# Designing a minibinder for a surface-adhesin protein E-like domain

The target is a surface-adhesin protein E-like domain-containing protein from Betaproteobacteria.

Target sequence: MALAFCATAASAQWTALGGGNRIYVPYADQATIRGLGANVSMAGLYDFRNGDLTPEGRPFFSTVVLREYDCRGRRVRLLSYIDFSGPMGTGSVVTSVSRAGRWEPIVEGALDEGYWKIACAAQSR

Starting binder: MYTFNKNKTEEDFIEVFKYDGAAGALFLAKRYGLTKSKKKKFFKLLKKLLKEKGIDLDVEEYE

Co-folded model of the target and the binder:
């Protein structure tokens, strides 16, 4: 399922969702919003300030995540992610996982609500 | 210099949860090659933090 994470992450239109925390700065790419039945998907990115390691000890500096948002139910789930060796989705692929996660609640006031509002804005009626 | 590698702590988890929410905290907890006891600790903390937000989560479903 390589098509879910296009290798054109360097040409993506990453927009910061805020100043981040001490661990990462979060981004969204609104151009990646896609309808998925009654839900929507959207790519996000974590840009790690000091990098990180996979469980196997391999270094990476950013992670692109593809998530599905349930706009009516206020829930989110992971669809896939890619760890990149460089910042902002640049460099080589370090890890690529395509496995749908469980649905998680959207926490009011947290970043996942910000992502959800952006992803679901087009379906607001 | 801080990283997510071998030194992931309770404070790091709280930081991610307060900023990102449940999805980010769960993503953090699952990705680090943590011992079973540390995973249990982080999932228990997630349940507590969500309960403070009025969300009653069955944390055993994340094991």
């Amino acid at each position: 399922m390589a098509l879910a994470f296009c290798a054109t992450a360097a040409s993506a239109q990453w927009t910061a969702l805020g100043g981040g925390n001490r661990i990462y700065v979060p981004y969204a790419d609104q151009a990646t919003i896609r309808g998925l039945g009654a839900n929507v998907s959207m790519a996000g990115l974590y840009d790690f300030r000091n990098g990180d390691l996979t469980p196997e000890g391999r270094p990476f500096f950013s992670t692109v995540v593809l998530r599905e948002y349930d706009c009516r139910g206020r829930r989110v789930r992971l669809l896939s992610y890619i760890d990149f060796s460089g910042p902002m989705g640049t460099g080589s692929v370090v890890t690529s996982v395509s496995r749908a996660g469980r649905w998680e609640p959207i926490v009011e006031g947290a970043l996942d609500e910000g992502y959800w509002k952006i992803a679901c804005a087009a379906q607001s009626r | 210099m801080y990283t997510f590698n071998k030194n992931k702590t309770e404070e790091d988890f709280i930081e991610v949860f307060k900023y990102d929410g449940a999805a980010g905290a769960l993503f953090l907890a699952k990705r680090y090659g943590l011992t079973k006891s540390k995973k249990k600790k982080f999932f228990k903390l997630l349940k507590k933090l969500l309960k403070e937000k009025g969300i009653d989560l069955d944390v055993e479903e994340y094991e």

All structures here are predictions, and every effect on binding comes from a computed interface score rather than an experiment.

## F4->W

The first candidate enlarges F4, in the binder's opening loop, where it rests against the target's I23 and D52. It is superior to the starting design by the score and becomes the reference.

W4 lies against the target's L53 and P59, and binder residues D12, F17 and L50 pick up contacts elsewhere. The broader ring probably offers more surface to these nonpolar neighbors.

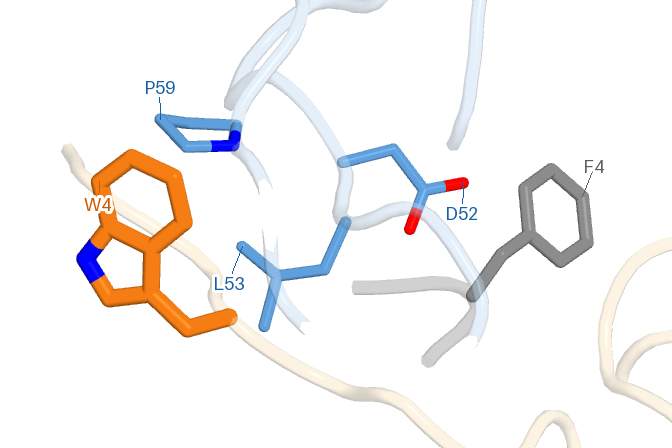
F4->W near the target's D52, L53 and P59, with the old side chain gray, the new one orange and target residues blue. Each close-up shows one of several predicted models, with close polar atoms joined by dashes; the description keeps to bonds found in a majority of the models.

## F27->Q and Y32->L

Both substitutions fall in the binder's second helix. F27 touches the target's Y46, T63, V65, L78 and Y81, while Y32 hydrogen-bonds to the target's D52. By the score, the candidate is far inferior.

No reliable pose emerges. Putting a polar amide on a largely hydrophobic patch is a plausible cause, but leucine also gives up the tyrosine's hydrogen bond, and the two effects cannot be separated.

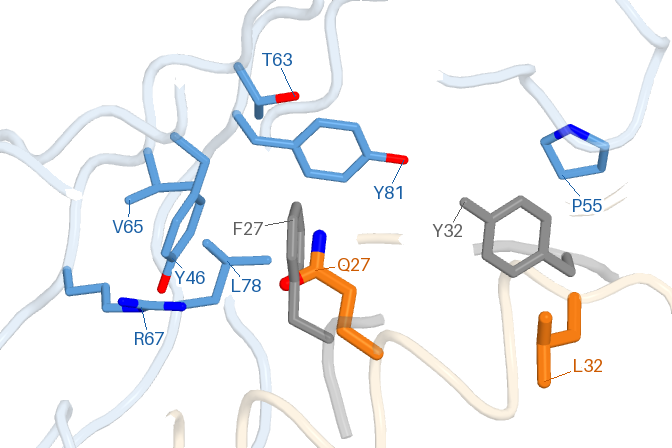
F27->Q and Y32->L, with target residues including Y46, P55, L78 and Y81.

## Y62->D

Near the binder's C-terminus, Y62 leans on the target's E104 and hydrogen-bonds to it. With aspartate here, the score is about level, and the reference stays.

D62 only grazes the target's R102. The tyrosine's contacts appear dispensable, perhaps because a mobile tail contributes little.

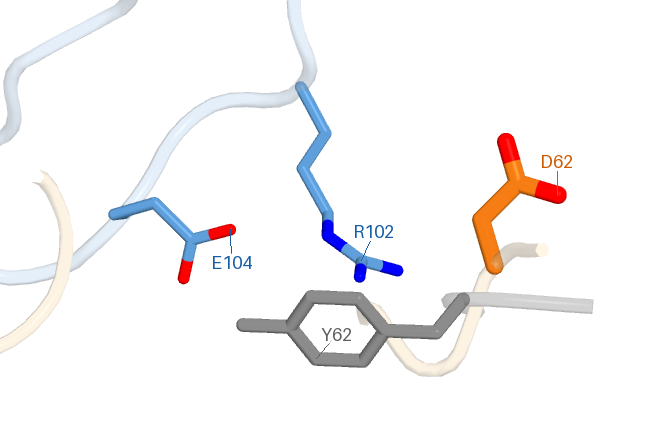
Y62->D beside the target's R102 and E104.

## T3->S and F17->W

The binder's T3, in the opening loop, has no lasting contact with the target, whereas F17 in the first helix touches the target's V107. This pair proves far inferior by the score.

The binder can no longer be placed with confidence. Tryptophan may be too bulky at 17, or serine may alter the loop's shape, but neither is tested alone.

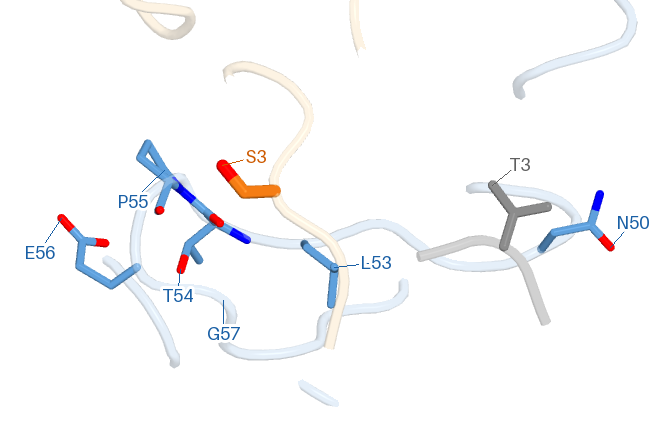
T3->S, with the target's N50 and the stretch from L53 to G57.

## T3->L and A23->L

Leucine replaces two binder residues: T3, which makes no consistent contact, and A23 in the second helix, which touches the target's E104. The score rates this candidate superior, and both substitutions enter the reference.

L23 reaches the target's R67, V76 and R77 as well as E104, while L3 just brushes the target's N50. Binder K8 loses its salt bridge to the target's D52, and binder Y32 its hydrogen bond to the same residue. Filling the space around position 23 looks the likelier source of the gain, though the pairing leaves that unproven.

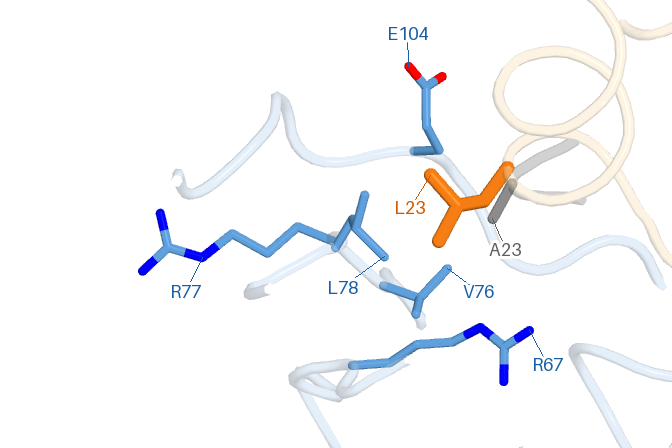
A23->L among the target's R67, V76, R77, L78 and E104.

## W4->Y and Y19->K

In the reference, binder W4 touches the target's I23 and D52. Binder Y19, in the first helix, lies against the target's G20, N21, Y24, P26 and L111, with hydrogen bonds to the backbones of G20 and L111. The candidate comes out far inferior by the score.

Its position on the target is uncertain. A flexible, charged lysine is probably a poor stand-in for such a well-surrounded ring, although the smaller aromatic at 4 may contribute.

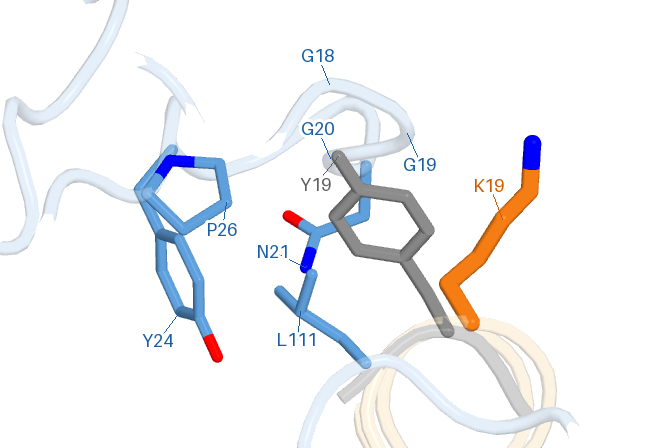
Y19->K, with target residues including G20, N21, Y24, P26 and L111.

## M1->Y and D12->L

The binder's first residue, M1, skims the target's N50, and D12 in the first helix forms a salt bridge with the target's R22. Changing both leaves the score essentially unmoved, so neither is kept.

Y1 settles against the target's N50 and L12 against its I23, while binder W4 slips away from the target's I23 and D52. The new contacts may simply offset the lost ones.

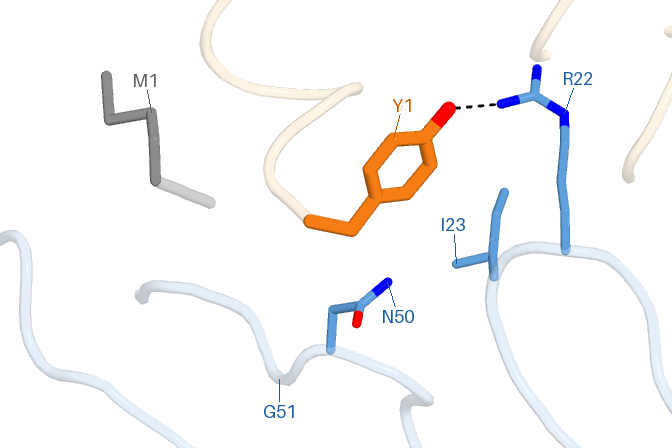
M1->Y, with the target's R22, I23, N50 and G51.

## G24->Q

The binder's G24, in the second helix, has only a faint contact with the target's Y46. Glutamine makes the candidate far inferior by the score.

The prediction yields no dependable pose, so there are no contacts to explain the drop. It shows only that this particular sequence takes the substitution badly.

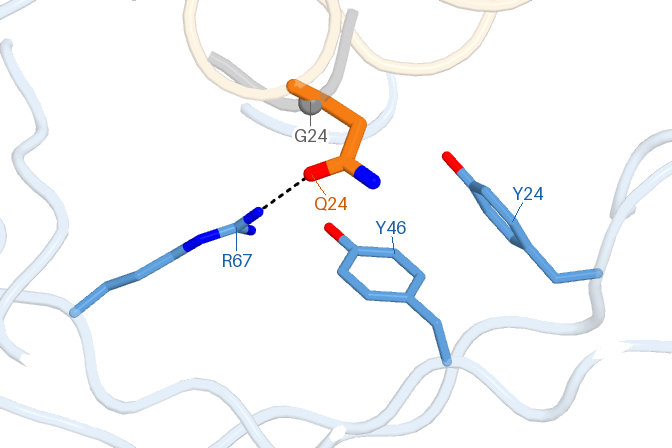
G24->Q near the target's Y24, Y46 and R67.

## L23->M

Methionine replaces the binder's L23, which sits against the target's R67, V76, R77 and E104. Once scored, this candidate is far inferior to the reference.

No convincing complex forms in the model. Both residues are hydrophobic and similar in size, so greasiness alone seems insufficient. Methionine's flexible, unbranched chain may fit the site less well, though that hardly accounts for so large a fall.

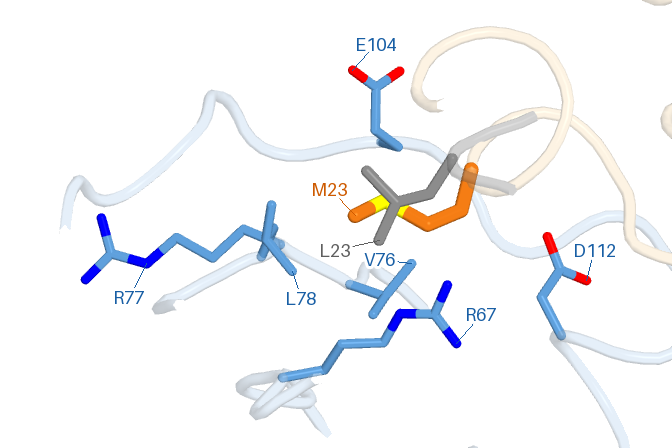
L23->M, with target residues including R67, V76, R77 and E104.

## R31->I

R31, in the binder's second helix, lies along the target's Y81 and forms a salt bridge with its D83. The score barely distinguishes the isoleucine candidate from the reference, which is retained.

I31 has no persistent contact with the target. The salt bridge seems to add little, as often happens when charges are exposed and water competes for them.

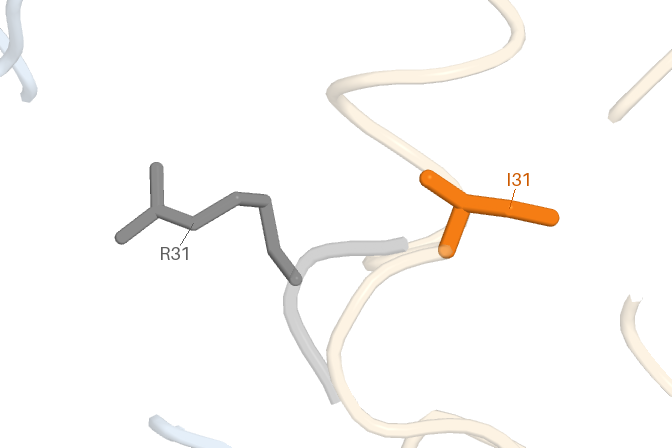
R31->I, with no target residue close enough to be drawn.

## L3->T and G24->Q

This candidate restores threonine at binder position 3, where leucine brushes the target's N50, and puts glutamine in place of binder G24, which grazes the target's Y46. It is far superior by the score and becomes the reference.

Q24 rests on the target's Y46 and hydrogen-bonds to its R67. T3 makes no steady contact, but nearby, binder N5 gains a hydrogen bond to the backbone of target N50, and binder K8 recovers its salt bridge with target D52.

The earlier G24->Q candidate differs from this one only at position 3, so glutamine's value depends on its context. Threonine may let the opening loop sit in a way that is compatible with the new side chain. Because threonine is never tried with L23 and G24 together, glutamine's own share of the gain is unknown.

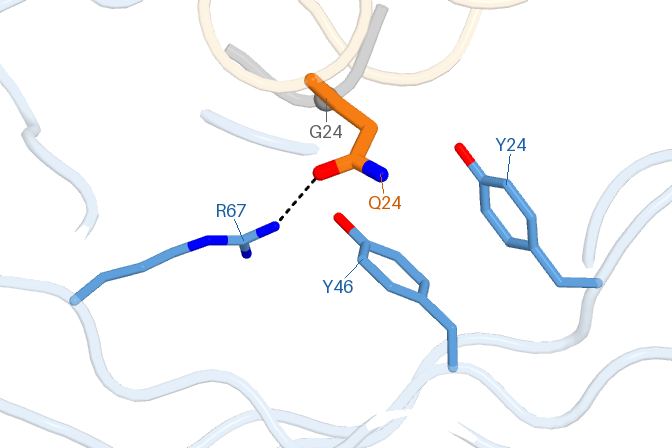
G24->Q with the target's Y24, Y46 and R67.

## Y2->L and V16->A

Binder Y2, in the opening loop, rests on the target's N50, and binder V16, in the first helix, lightly touches the target's I23 and Y24. The score puts the candidate far below the reference.

L2 makes only glancing contact with the target's N50 and L53, and A16 makes none that lasts. Binder W4 and N5 lose their hydrogen bonds to the target's D52 and N50, respectively. Trimming these side chains may unsettle the loop and helix, though either could be responsible.

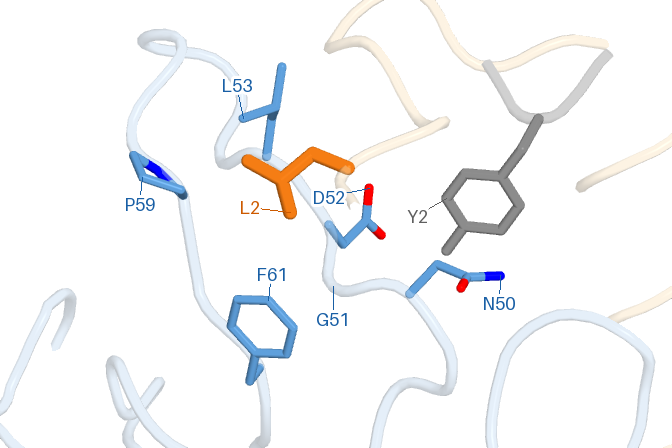
Y2->L, with target residues including N50, D52 and L53.

## V16->M and Q24->Y

Here both binder side chains grow: V16, at the edge of the target's I23 and Y24, and Q24, which contacts the target's Y46 and hydrogen-bonds to its R67. The result is far inferior by the score.

The model finds no trustworthy placement. A rigid tyrosine may crowd the space that glutamine occupies, and methionine could also be a poor fit at 16.

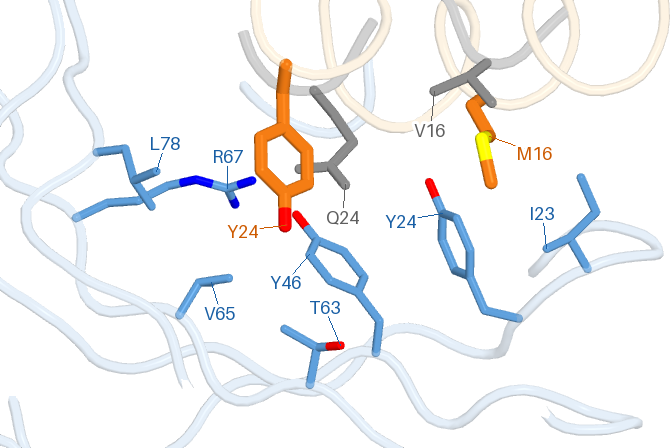
V16->M and Q24->Y, with target residues including I23, Y24, Y46 and R67.

## K53->R

In the binder's third helix, K53 lies against the target's V107 and hydrogen-bonds to the backbone of its E108. Arginine is inferior by the score, and lysine stays.

R53 holds no regular contact with the target. Since the charge is unchanged, geometry is the likely issue: the broad guanidinium group may not fit where lysine's slim tip does.

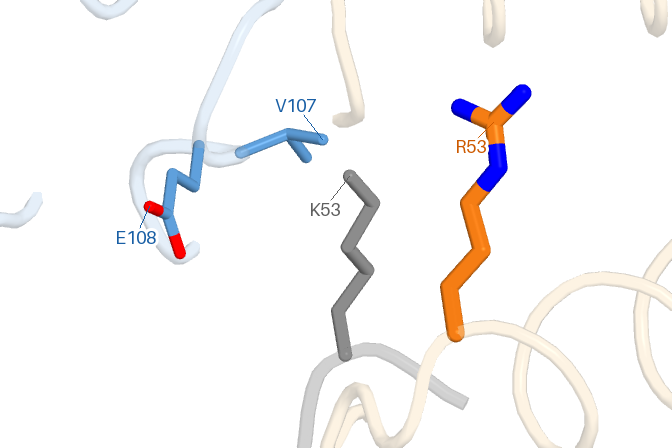
K53->R beside the target's V107 and E108.

## A22->L

A22, in the binder's second helix, touches the target's P105. Leucine gives much the same score and is not carried forward.

L22 contacts the target's E104 as well as P105, but binder K53 loses its contact with the target's V107. There appears to be room for a larger residue, with no net predicted benefit.

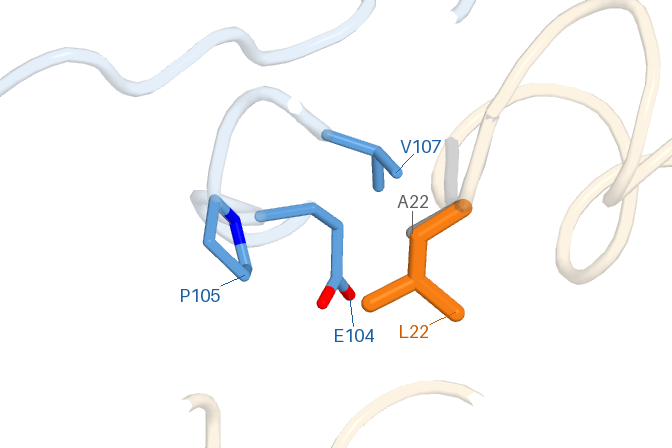
A22->L near the target's E104, P105 and V107.

## L23->F and F27->L

These substitutions swap two residues a helical turn apart on the binder. L23 touches the target's R67, V76, R77 and E104, and F27 its L78 and Y81. By the score it is roughly a tie, and the reference stands.

F23 keeps leucine's partners and extends to the target's V65 and L78, while L27 only skims L78. Binder Q24 loses its hydrogen bond to the target's R67. The ring at 23 probably covers part of the surface vacated at 27, suggesting that the two positions share one hydrophobic patch.

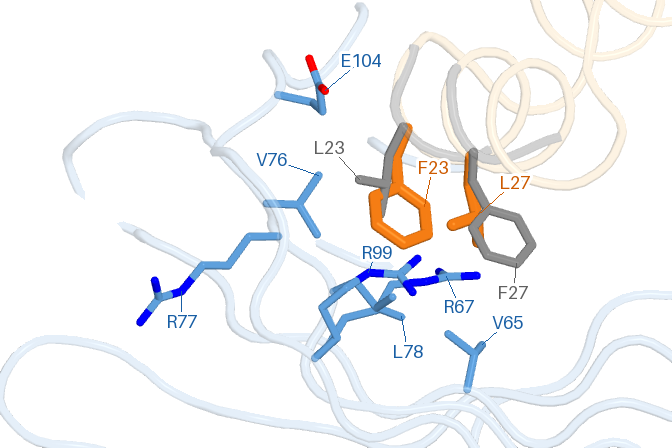
L23->F and F27->L, with target residues including V65, R67, V76, L78 and E104.

## L23->E and F27->R

The same binder positions now take charges: glutamate for L23, beside the target's R67, V76, R77 and E104, and arginine for F27, beside its L78 and Y81. This candidate ranks far inferior by the score.

No well-defined pose is predicted. Although the target has charged residues nearby, covering its nonpolar surface with charged groups probably costs more in lost hydration than any salt bridge returns.

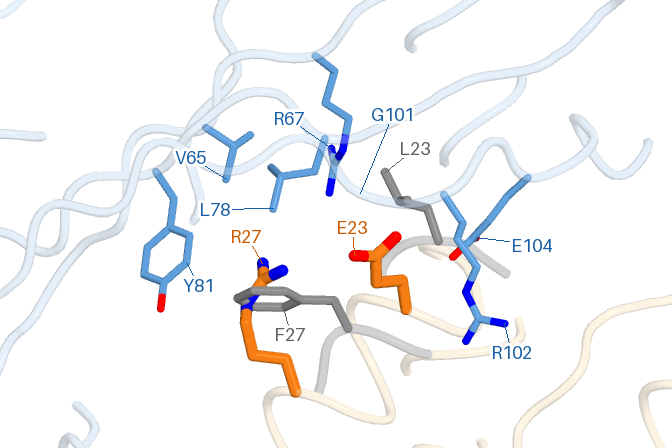
L23->E and F27->R, with target residues including R67, L78, Y81 and E104.

## Y19->V and K53->T

Binder Y19 contacts the target's G20, N21, Y24 and L111, and binder K53 reaches the target's V107 and the backbone of E108. Shortening both gives a candidate that is far inferior by the score.

The binder shifts on the target. V19 retains only the target's N21, T53 has no stable partner, and several contacts of the binder's opening loop disappear. The short, branched side chains probably cannot reach what their predecessors did, though the loss cannot be divided between them.

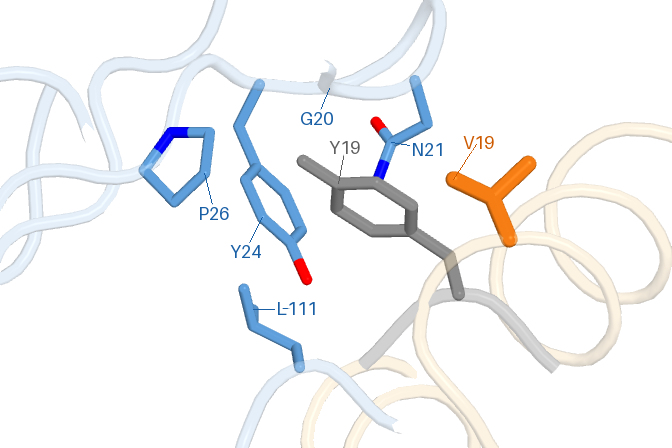
Y19->V, with the target's G20, N21, Y24, P26 and L111.

## The final design

The best design overall is the L3->T and G24->Q candidate. Relative to the start it carries F4->W, A23->L and G24->Q. It is far superior by the score, and its interface is predicted with confidence.

Final binder: MYTWNKNKTEEDFIEVFKYDGALQALFLAKRYGLTKSKKKKFFKLLKKLLKEKGIDLDVEEYE

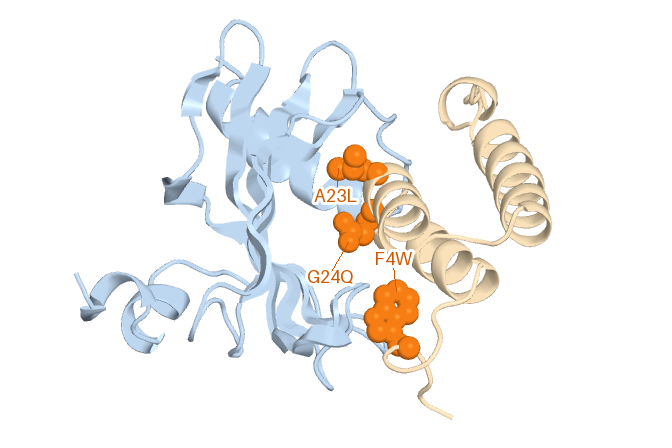
The whole final complex, with the target pale blue, the binder pale orange and side chains that differ from the start as orange spheres.

## What this target wants from a binder

The predictions favor a hydrophobic pair at binder positions 23 and 27, facing the target's V76, L78 and Y81. Leucine and phenylalanine serve in either order. Methionine at 23 is disfavored, as are the tested pairs that bring polar or charged residues here. Next door, glutamine at binder position 24 reaches the target's Y46 and R67, but is favored with threonine at 3 and not with leucine.

In the binder's opening loop, the predictions prefer tryptophan to phenylalanine at 4, near the target's I23 and D52. They also favor keeping binder Y19 against the target's G20, N21, Y24 and L111. Its neighbor, binder D20, hydrogen-bonds to the target's Y24, Y46 and D112 backbone, though it is never varied. At binder position 53, lysine suits the target's V107 and E108 better than arginine does.

Binder positions 1, 12, 22, 31 and 62 tolerate the substitutions tried, with no predicted gain. Positions 2, 16 and 17 call for more caution, since every candidate that changes them fares far worse, albeit always with a second substitution present.